# Mutating a nanobody against PncC

The target was the bacterial nicotinamide-nucleotide amidohydrolase PncC.

Target sequence: MFIKNNIKKILKKKYKIAIAESCTGGRICYELTKISGISKIFISGVIAYSNSSKIKILNVKKESLIKYGAVSKEVAIEMAKNILKITKSDYSISTTGISGPTGFSKKKPLGLVYIAISNKKITKVYKNIFKGSRINIQKKATEKSIELLVKNF

Starting nanobody, numbered sequentially along the chain: QVQLAESGGGLVQAGGSLRLSCAASGRLSSLDLLGWFRQAPGKERDFVAGIDNEDGSTYYADSVKGRFTITRDNYKNTLYLQMDSLKPEDTAVYYCKGLDFPDRRDFESEVWGQGTLVTVSS

A model of the two together, with the target as the first chain:
């Protein structure tokens, strides 16, 4: 319901959109593609689930991965900027985070998800810590990503 | 599971040199990216140097460029940090880090050593 209203706002804009997902596993792309007419604005979605795929597909720098790790604002920014450039889109979303139940630490807790929104002028990154099961974290990150895209139009 | 252990720390005069070693309990070659970090008293842990284990490309913090050299020997399962022209500002606990492949899902896969203290006196 909330997602559908935001997607209707996205459809009214003529912006071309590209998505670079990691922890959300394709859920953002799925929510967009449920809506008739989305092919006019949705260019591409990439699920860069491993470090190797972030490097090879999204041109994430190896230096950024060793310095900051995959779940970081720096890598989220690179994922968003690079998918935007690769697809020549107007706006992009990236997600990288820890959906659990494992893979967290004291500095990077369970439910930590960085969401970046990029266009040709500016990239904004949002740090979120979502609560719940693996699926709940993924769903909340997806909803927030779409909300943040609309907010940055 | 690879485990890392640093050695070679100690007390050294400013302008001196020191070589740190990071021994791996498993195959060092299974780690895709390797690096050194340091933590000075009261400071955050900072990046020092990194190496791509596949192609040998190296990366350095601006504060250590030209003075520090990262190398590895996959045959000996050891990562090294040669530290030359040491300054009091280089005083810190030094940690080695590795990224362990394959990456799984969206979480970071990394291993850290326990650290070795380097003290540079004036």
């Amino acid at each position: 319901m909330f997602i559908k209203n935001n997607i209707k706002k996205i459809l009214k804009k003529k912006y071309k959109i590209a998505i670079a997902e990691s922890c959300t596993g394709g859920r953002i792309c799925y929510e967009l593609t449920k809506i008739s007419g989305i092919s006019k604005i949705f260019i591409s979605g990439v699920i860069a689930y491993s470090n190797s795929s972030k490097i090879k597909i999204l041109n994430v720098k190896k230096e950024s991965l060793i310095k900051y790790g995959a779940v970081s604002k720096e890598v989220a920014i690179e994922m968003a900027k690079n998918i935007l450039k690769i697809t020549k889109s107007d706006y992009s979303i990236s997600t990288t985070g820890i959906s659990g139940p494992t893979g967290f630490s004291k500095k990077k807790p369970l439910g930590l998800v960085y969401i970046a929104i990029s266009n040709k002028k500016i990239t904004k990154v949002y740090k979120n810590i979502f609560k719940g099961s693996r699926i709940n974290i993924q769903k909340k990150a997806t909803e927030k990503s779409i909300e943040l895209l609309v907010k940055n139009f | 599971q690879v485990q890392l252990a640093e050695s070679g720390g100690g007390l050294v005069q400013a302008g001196g040199s020191l070589r740190l070693s990071c021994a791996a309990s498993g195959r060092l070659s299974s780690l895709d990216l390797l690096g050194w970090f340091r933590q000075a008293p009261g400071k955050e842990r900072d990046f020092v140097a990194g190496i791509d284990n596949e192609d040998g490309s190296t990366y350095y913090a601006d504060s250590v460029k030209g003075r520090f050299t990262i190398t590895r020997d996959n045959y000996k399962n050891t990562l090294y940090l040669q530290m030359d022209s040491l300054k009091p500002e280089d005083t810190a606990v030094y940690y080695c880090k590795g990224l362990d492949f394959p990456d799984r899902r969206d979480f970071e896969s990394e291993v850290w050593g326990q650290g070795t203290l380097v003290t540079v006196s004036s």

Nothing was measured at the bench: all structures and effects on binding are model predictions.

## Candidate 1: G35I, D103S, R105I

In the binder, Gly35 of CDR1 grazed target Ile66, while in CDR3 Asp103 had no steady partner and Arg105 lay against target Tyr49. Mutated together to Ile, Ser and Ile, they gave a candidate that ranked worse than the parent sequence, here the starting nanobody. It could not be placed confidently on the target. Crowding near Ile66 or loss of the arginine contact may have mattered, but the three changes cannot be separated.

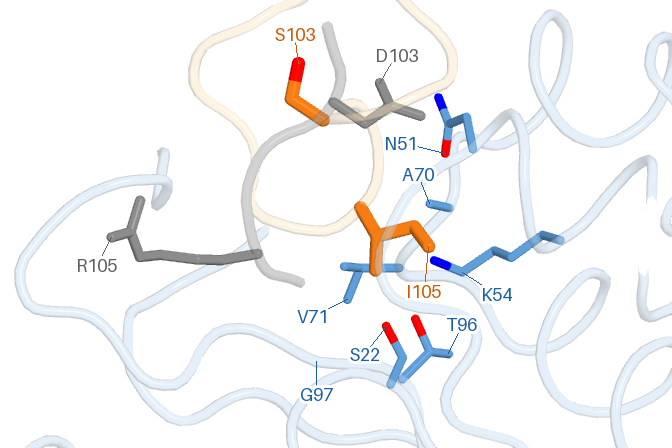
R105I and D103S overlaid on the parent pose near target Asn51, Lys54 and Val71, with old side chains gray, new ones orange and target residues blue. Only one of the repeated predictions is pictured each time, with dashes for its possible hydrogen bonds; the text counts only contacts that most of the models share.

## Candidate 2: Y59D

Binder Tyr59, in CDR2, rested against target Glu63. Replacing it with aspartate was expected to hurt, and no reliable pose emerged. The mutation removed a broad aromatic surface and would put one carboxylate beside another, either of which could account for the result.

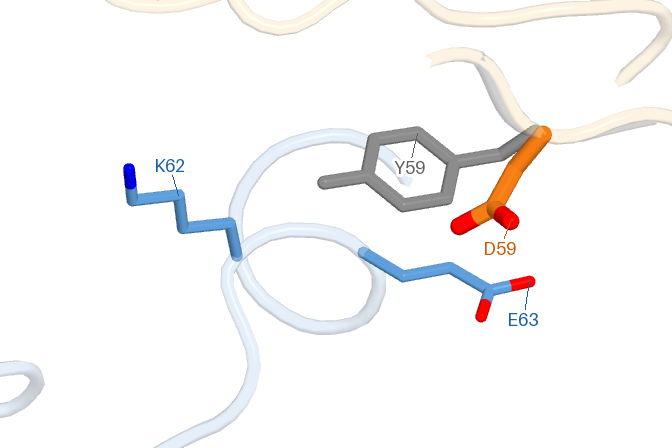
Y59D overlaid on the parent pose beside target Lys62 and Glu63.

## Candidate 3: L34Y, G35L, F107Q

These mutations altered marginal contacts: binder Leu34 and Gly35 brushed target Ile66, and Phe107 in CDR3 just reached target Val71 and Gly97. The predicted effect was negative. Without a trustworthy pose, added bulk in CDR1 was only one possible cause.

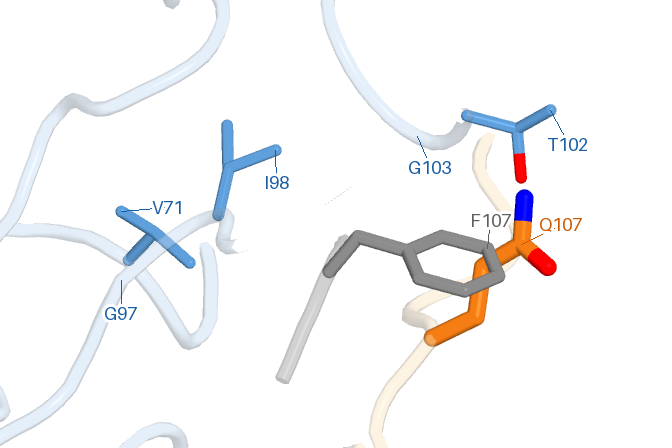
F107Q superposed on the parent pose among target Val71, Gly97, Ile98 and Thr102.

## Candidate 4: L34W, K97I, F107Y

Here the lightly engaged Leu34 and Phe107 changed along with binder Lys97, a CDR3 residue that hydrogen-bonded to the backbone of target Ile66. The candidate ranked worse and had no convincing placement. An isoleucine side chain cannot donate that hydrogen bond, a plausible cost, although either new aromatic residue might also have contributed.

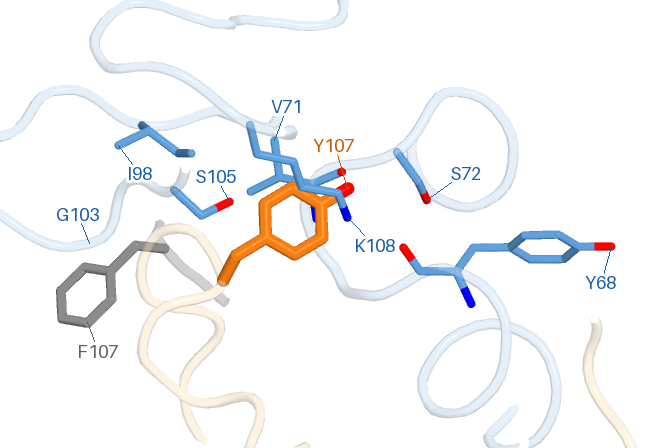
F107Y laid onto the parent pose near target Tyr68, Val71 and Ile98.

## Candidate 5: D103K

This mutation reversed the charge of binder Asp103, which made no persistent contact with PncC. The ranking was essentially unchanged, and the parent sequence was kept. The pose shifted, yet the lysine found no steady partner either, suggesting that charge mattered little at this point in the loop.

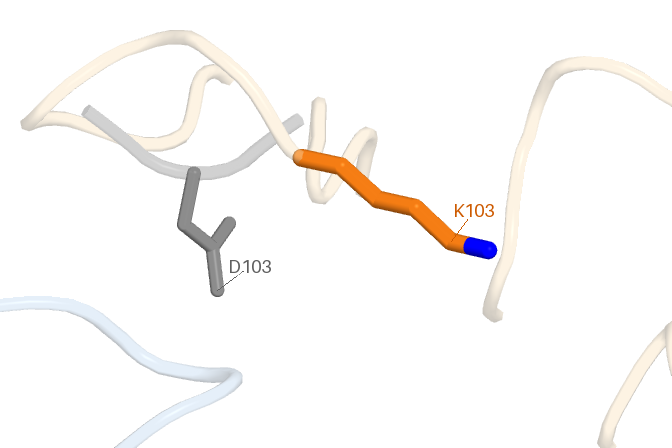
D103K with the parent laid onto the new pose and no target residue near enough to draw.

## Candidate 6: L99V

Leu99 in the binder's CDR3 sat against Leu65 and Ile66, two hydrophobic residues on a target helix. Shortening it to valine had a negative predicted effect and left the binding mode uncertain. Valine is still hydrophobic, but it branches closer to the backbone and probably lacked the reach to cover this patch.

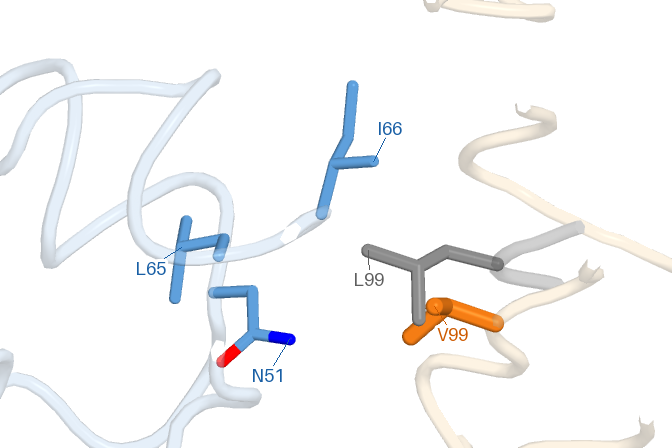
L99V beside target Asn51, Leu65 and Ile66.

## Candidate 7: L33W, L99V, F107V

Binder Leu33, in CDR1, contacted target Lys62 and Ile66, while Leu99 covered target Leu65 and Ile66, and Phe107 skimmed target Val71 and Gly97. The triple mutant ranked worse, with no dependable pose. L99V had already been unfavorable alone, so this showed only that the other two mutations together failed to rescue it.

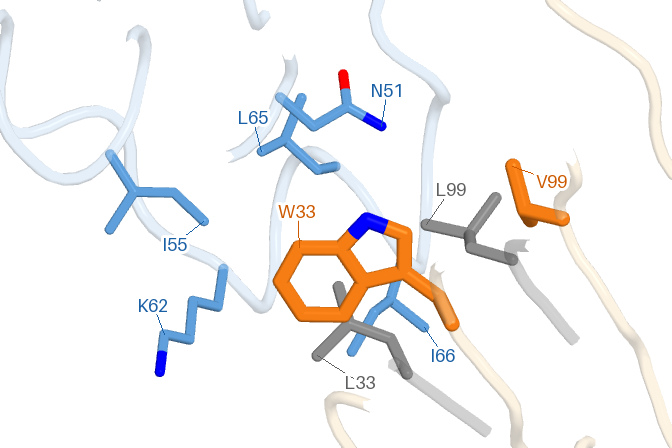
L33W and L99V near target Ile55, Lys62, Leu65 and Ile66.

## Candidate 8: F101V

Phe101 in the binder's CDR3 leaned on target Asn51. A valine in its place was expected to help, and this candidate became the parent sequence.

Val101 nestled against target Ser52 and Ile55 and formed a main-chain hydrogen bond with the Ser52 backbone. Elsewhere, binder Lys97 gained packing against target Ile66. The compact side chain probably fitted this helical surface more comfortably, with Ile55 offering a suitable aliphatic partner.

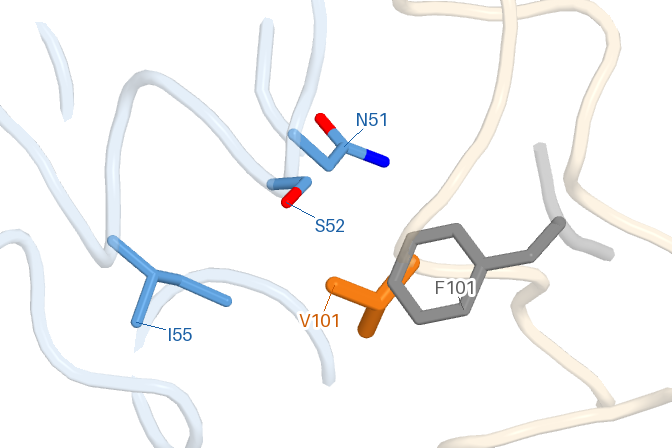
F101V near target Asn51, Ser52 and Ile55, with the parent laid onto the new pose.

## Candidate 9: S109G

Binder Ser109, in CDR3, made only glancing contact with target Asn51. The predicted effect of glycine was about neutral, so the mutation was not carried forward. Gly109 had no stable contact, while binder Glu44 gained a salt bridge to target Lys107. That pair brought no evident net benefit, perhaps because exposed charges are already well satisfied by water.

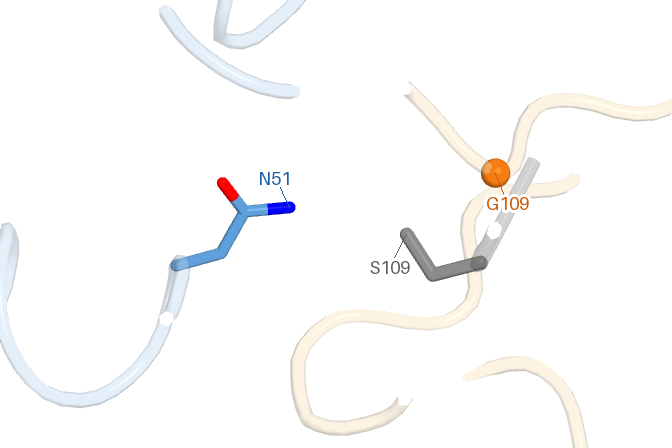
S109G next to target Asn51.

## Candidate 10: L34I

Binder Leu34, at the fringe of target Ile66, was exchanged for its isomer isoleucine. The candidate ranked far worse and could not be positioned with confidence. So faint a contact does not explain so large a drop. Branching nearer the backbone may have disturbed the nanobody's own packing or the shape of CDR1.

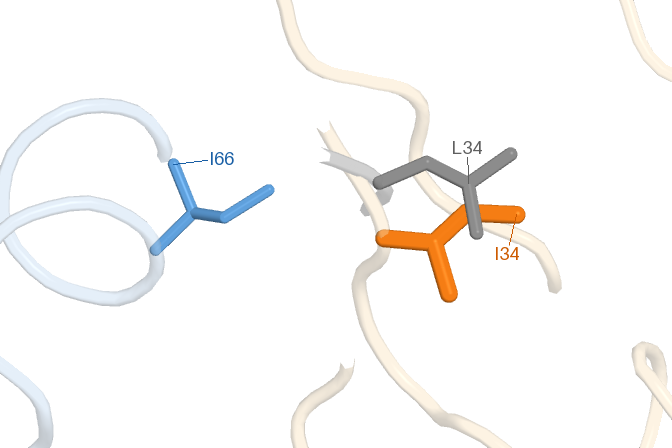
L34I near target Ile66.

## Candidate 11: L33F

Phenylalanine replaced binder Leu33, which lay across target Lys62 and Ile66, about one helical turn apart. The predicted effect was strongly negative, and no clear pose was found. Since the side chain stayed hydrophobic, the likelier problem was shape: a larger, flat ring may not fit where leucine did.

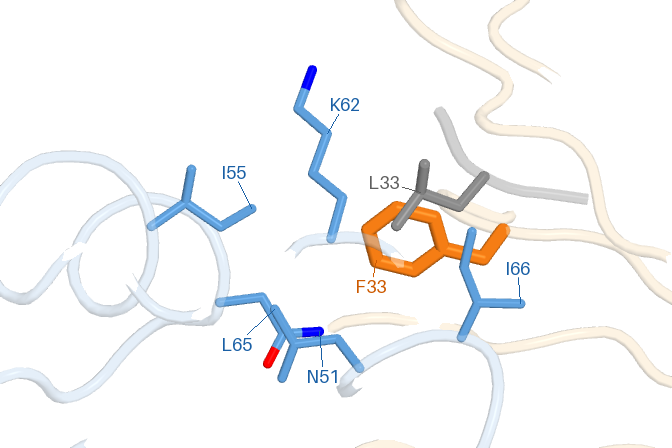
L33F among target Ile55, Lys62, Leu65 and Ile66.

## Candidate 12: P102Y, R104P, F107E

All three mutations fell in CDR3. In the parent sequence, Pro102 grazed target Ser52, Arg104 had no lasting contact, and Phe107 by now rested on target Thr102 and Gly103. This combination ranked far better and became the new parent sequence, retaining F101V.

Binder Tyr102 packed against target Ser52 and hydrogen-bonded to target Lys56. Pro104 lightly touched target Tyr49, and Glu107 lay against target Ile98 and Gly103, while binder Leu99 lost its packing on target Ile66. The tyrosine's added contacts offered an attractive explanation, and the relocated proline may have reshaped the loop, but no mutation was tested alone, so the gain belonged to the set.

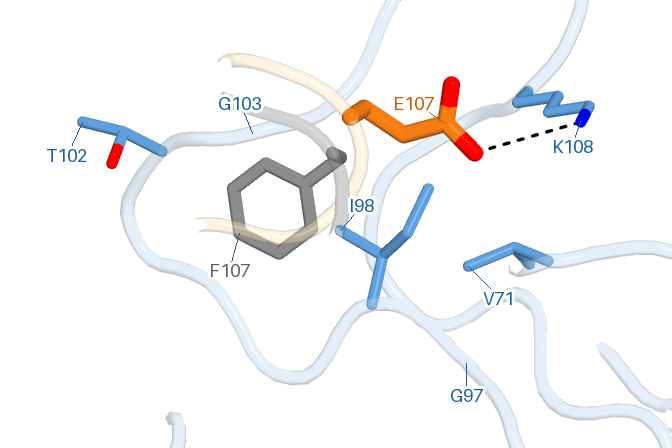
F107E near target Val71, Ile98, Thr102, Gly103 and Lys108.

## Candidate 13: K97Q, Y102W, D106S

Binder Lys97 both packed against target Ile66 and hydrogen-bonded to its backbone. Tyr102 engaged target Ser52 and Lys56, and Asp106 brushed target Ser22, Tyr49 and Lys54. Changing all three was expected to hurt substantially.

Gln97 scarcely reached Ile66, Trp102 lay against Ser52 and Lys56 without the hydrogen bond, and Ser106 settled against Tyr49. Binder Glu108 also lost its hydrogen bond to the backbone of target Gly103. The new packing apparently could not replace these polar interactions, though each mutation's share remained unknown.

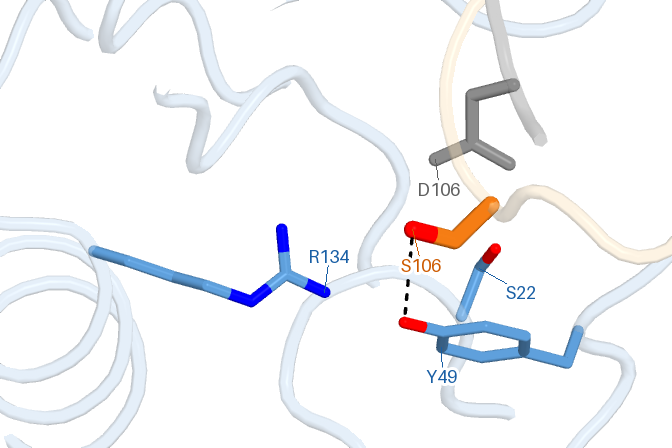
D106S near target Ser22, Tyr49 and Arg134, with the parent superposed on the new pose.

## Candidate 14: L33Y

Binder Leu33, still against target Lys62 and Ile66, was mutated to tyrosine. The result ranked far worse than the parent sequence and gave no credible pose. Together with the phenylalanine result, this suggested that an aromatic ring fitted poorly here, with or without a hydroxyl.

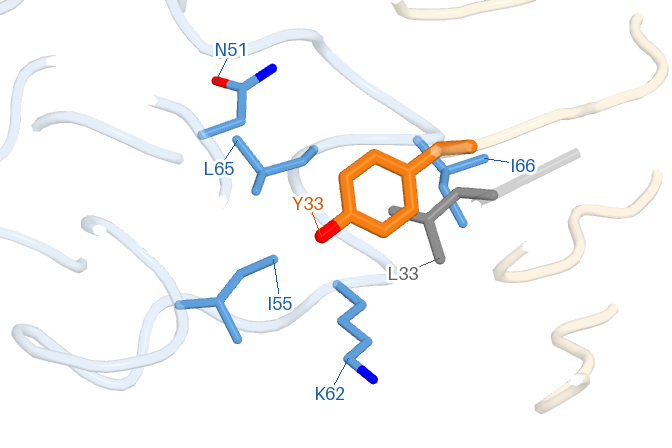
L33Y beside target Ile55, Lys62, Leu65 and Ile66.

## Candidate 15: L33T

Threonine offered a smaller, more polar side chain where binder Leu33 spanned target Lys62 and Ile66. Its predicted effect was large and negative. Thr33 kept the contact with Ile66 but not Lys62. Farther away, binder Glu108 lost its hydrogen bonds to target Thr102 and the Gly103 backbone, along with its packing on that glycine. Leucine's length may therefore have helped seat the whole nanobody.

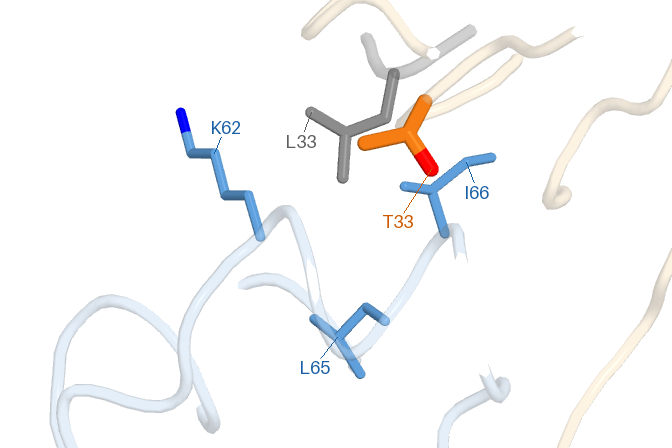
L33T facing target Lys62, Leu65 and Ile66.

## Candidate 16: G35D, Y59N, E110Y

Binder Tyr59 packed against target Glu63, whereas Gly35 only skirted target Ile66, and Glu110 in CDR3 just touched target Leu65 and Gly69. Together the mutations were expected to hurt badly, and the complex had no well-defined arrangement. Losing the ring at position 59 echoed Y59D, and a charge near hydrophobic Ile66 could also be costly, but neither cause was isolated.

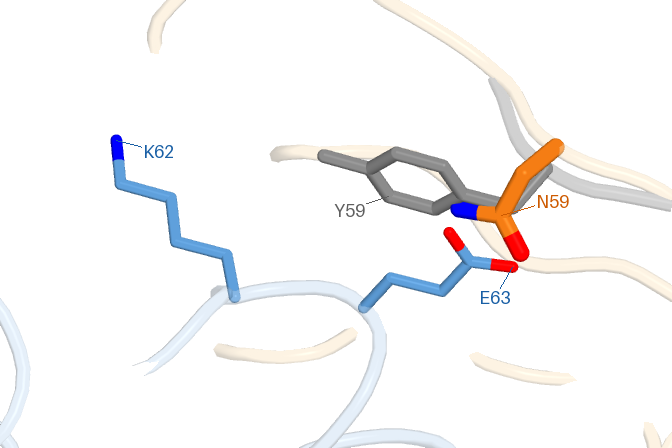
Y59N overlaid on the parent pose by target Lys62 and Glu63.

## Candidate 17: V101F

This mutation restored the original phenylalanine where binder Val101 contacted target Asn51, Ser52 and Ile55 and shared a backbone hydrogen bond with Ser52. The reversion ranked worse, so valine stayed.

Phe101 made backbone hydrogen bonds with target Asn51 and Ser52 and packed against target Ser52, Ile55 and Lys62. However, binder Glu108 lost its hydrogen bonds to target Thr102 and Gly103. The Ser52 bond was thus not unique to valine, whose advantage more likely lay in fitting without disturbing other parts of CDR3.

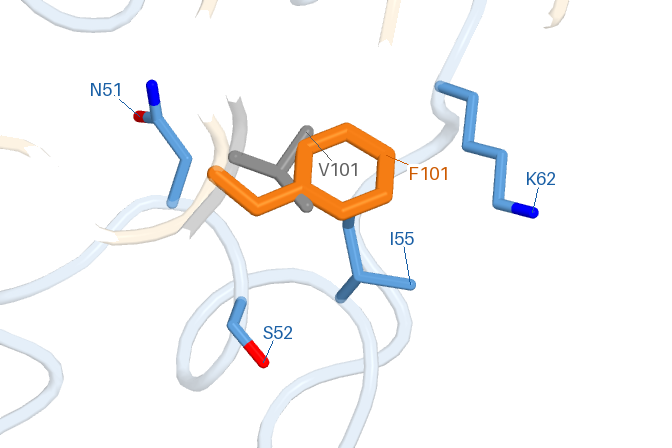
V101F among target Asn51, Ser52, Ile55 and Lys62.

## The resulting design and what PncC wants

The best design was candidate 12, carrying F101V, P102Y, R104P and F107E. It ranked far better than the starting nanobody and had a confidently predicted interface.

Final sequence: QVQLAESGGGLVQAGGSLRLSCAASGRLSSLDLLGWFRQAPGKERDFVAGIDNEDGSTYYADSVKGRFTITRDNYKNTLYLQMDSLKPEDTAVYYCKGLDVYDPRDEESEVWGQGTLVTVSS

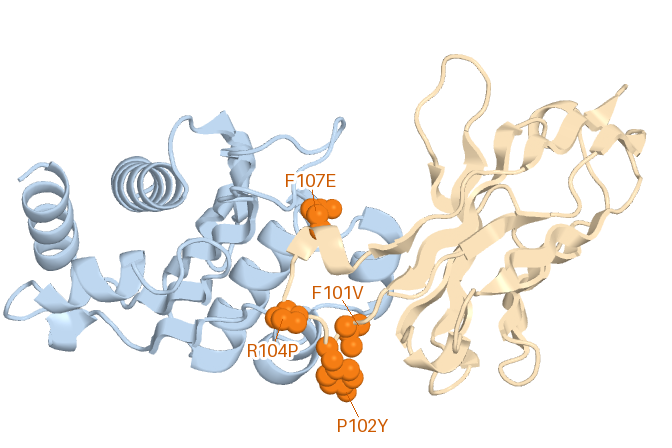
The final complex, with PncC pale blue, the nanobody pale orange and side chains that differ from the start as orange spheres.

The predictions favored a binder that engaged three patches. The first was the target helix from Lys62 to Lys67. Binder Leu33 covered Lys62 and Ile66, Leu99 covered Leu65, and Lys97 supplied packing and a hydrogen bond to the Ile66 backbone. The binder's aromatic Tyr59 lay against Glu63. Its Asp52 formed a salt bridge with Lys62, and its framework Phe37 and Phe47 met Lys67, although these three binder positions were never varied.

At the second patch, target Asn51 to Lys56, the predictions preferred compact valine to phenylalanine at binder position 101. Beside it, Tyr102 offered both a ring for packing and a hydrogen bond to Lys56, while binder Ser109 hydrogen-bonded to Asn51.

At the third, binder Glu107 packed against target Ile98 and Gly103, and Glu108 hydrogen-bonded to target Thr102 and Gly103. Several lower-ranked candidates lost Glu108 bonds through mutations elsewhere, so distant contacts deserve checking after any change. Tyr102, Pro104 and Glu107 were supported only as a group.

The predictions argued against aromatic residues or threonine at binder position 33, isoleucine at 34, aspartate at 59 and valine at 99. Replacing Gly35 or Lys97 was also unfavorable, though tested only in combinations. Overall, they favored preserving the residues around the Ile66 helix and seeking gains in the middle of CDR3.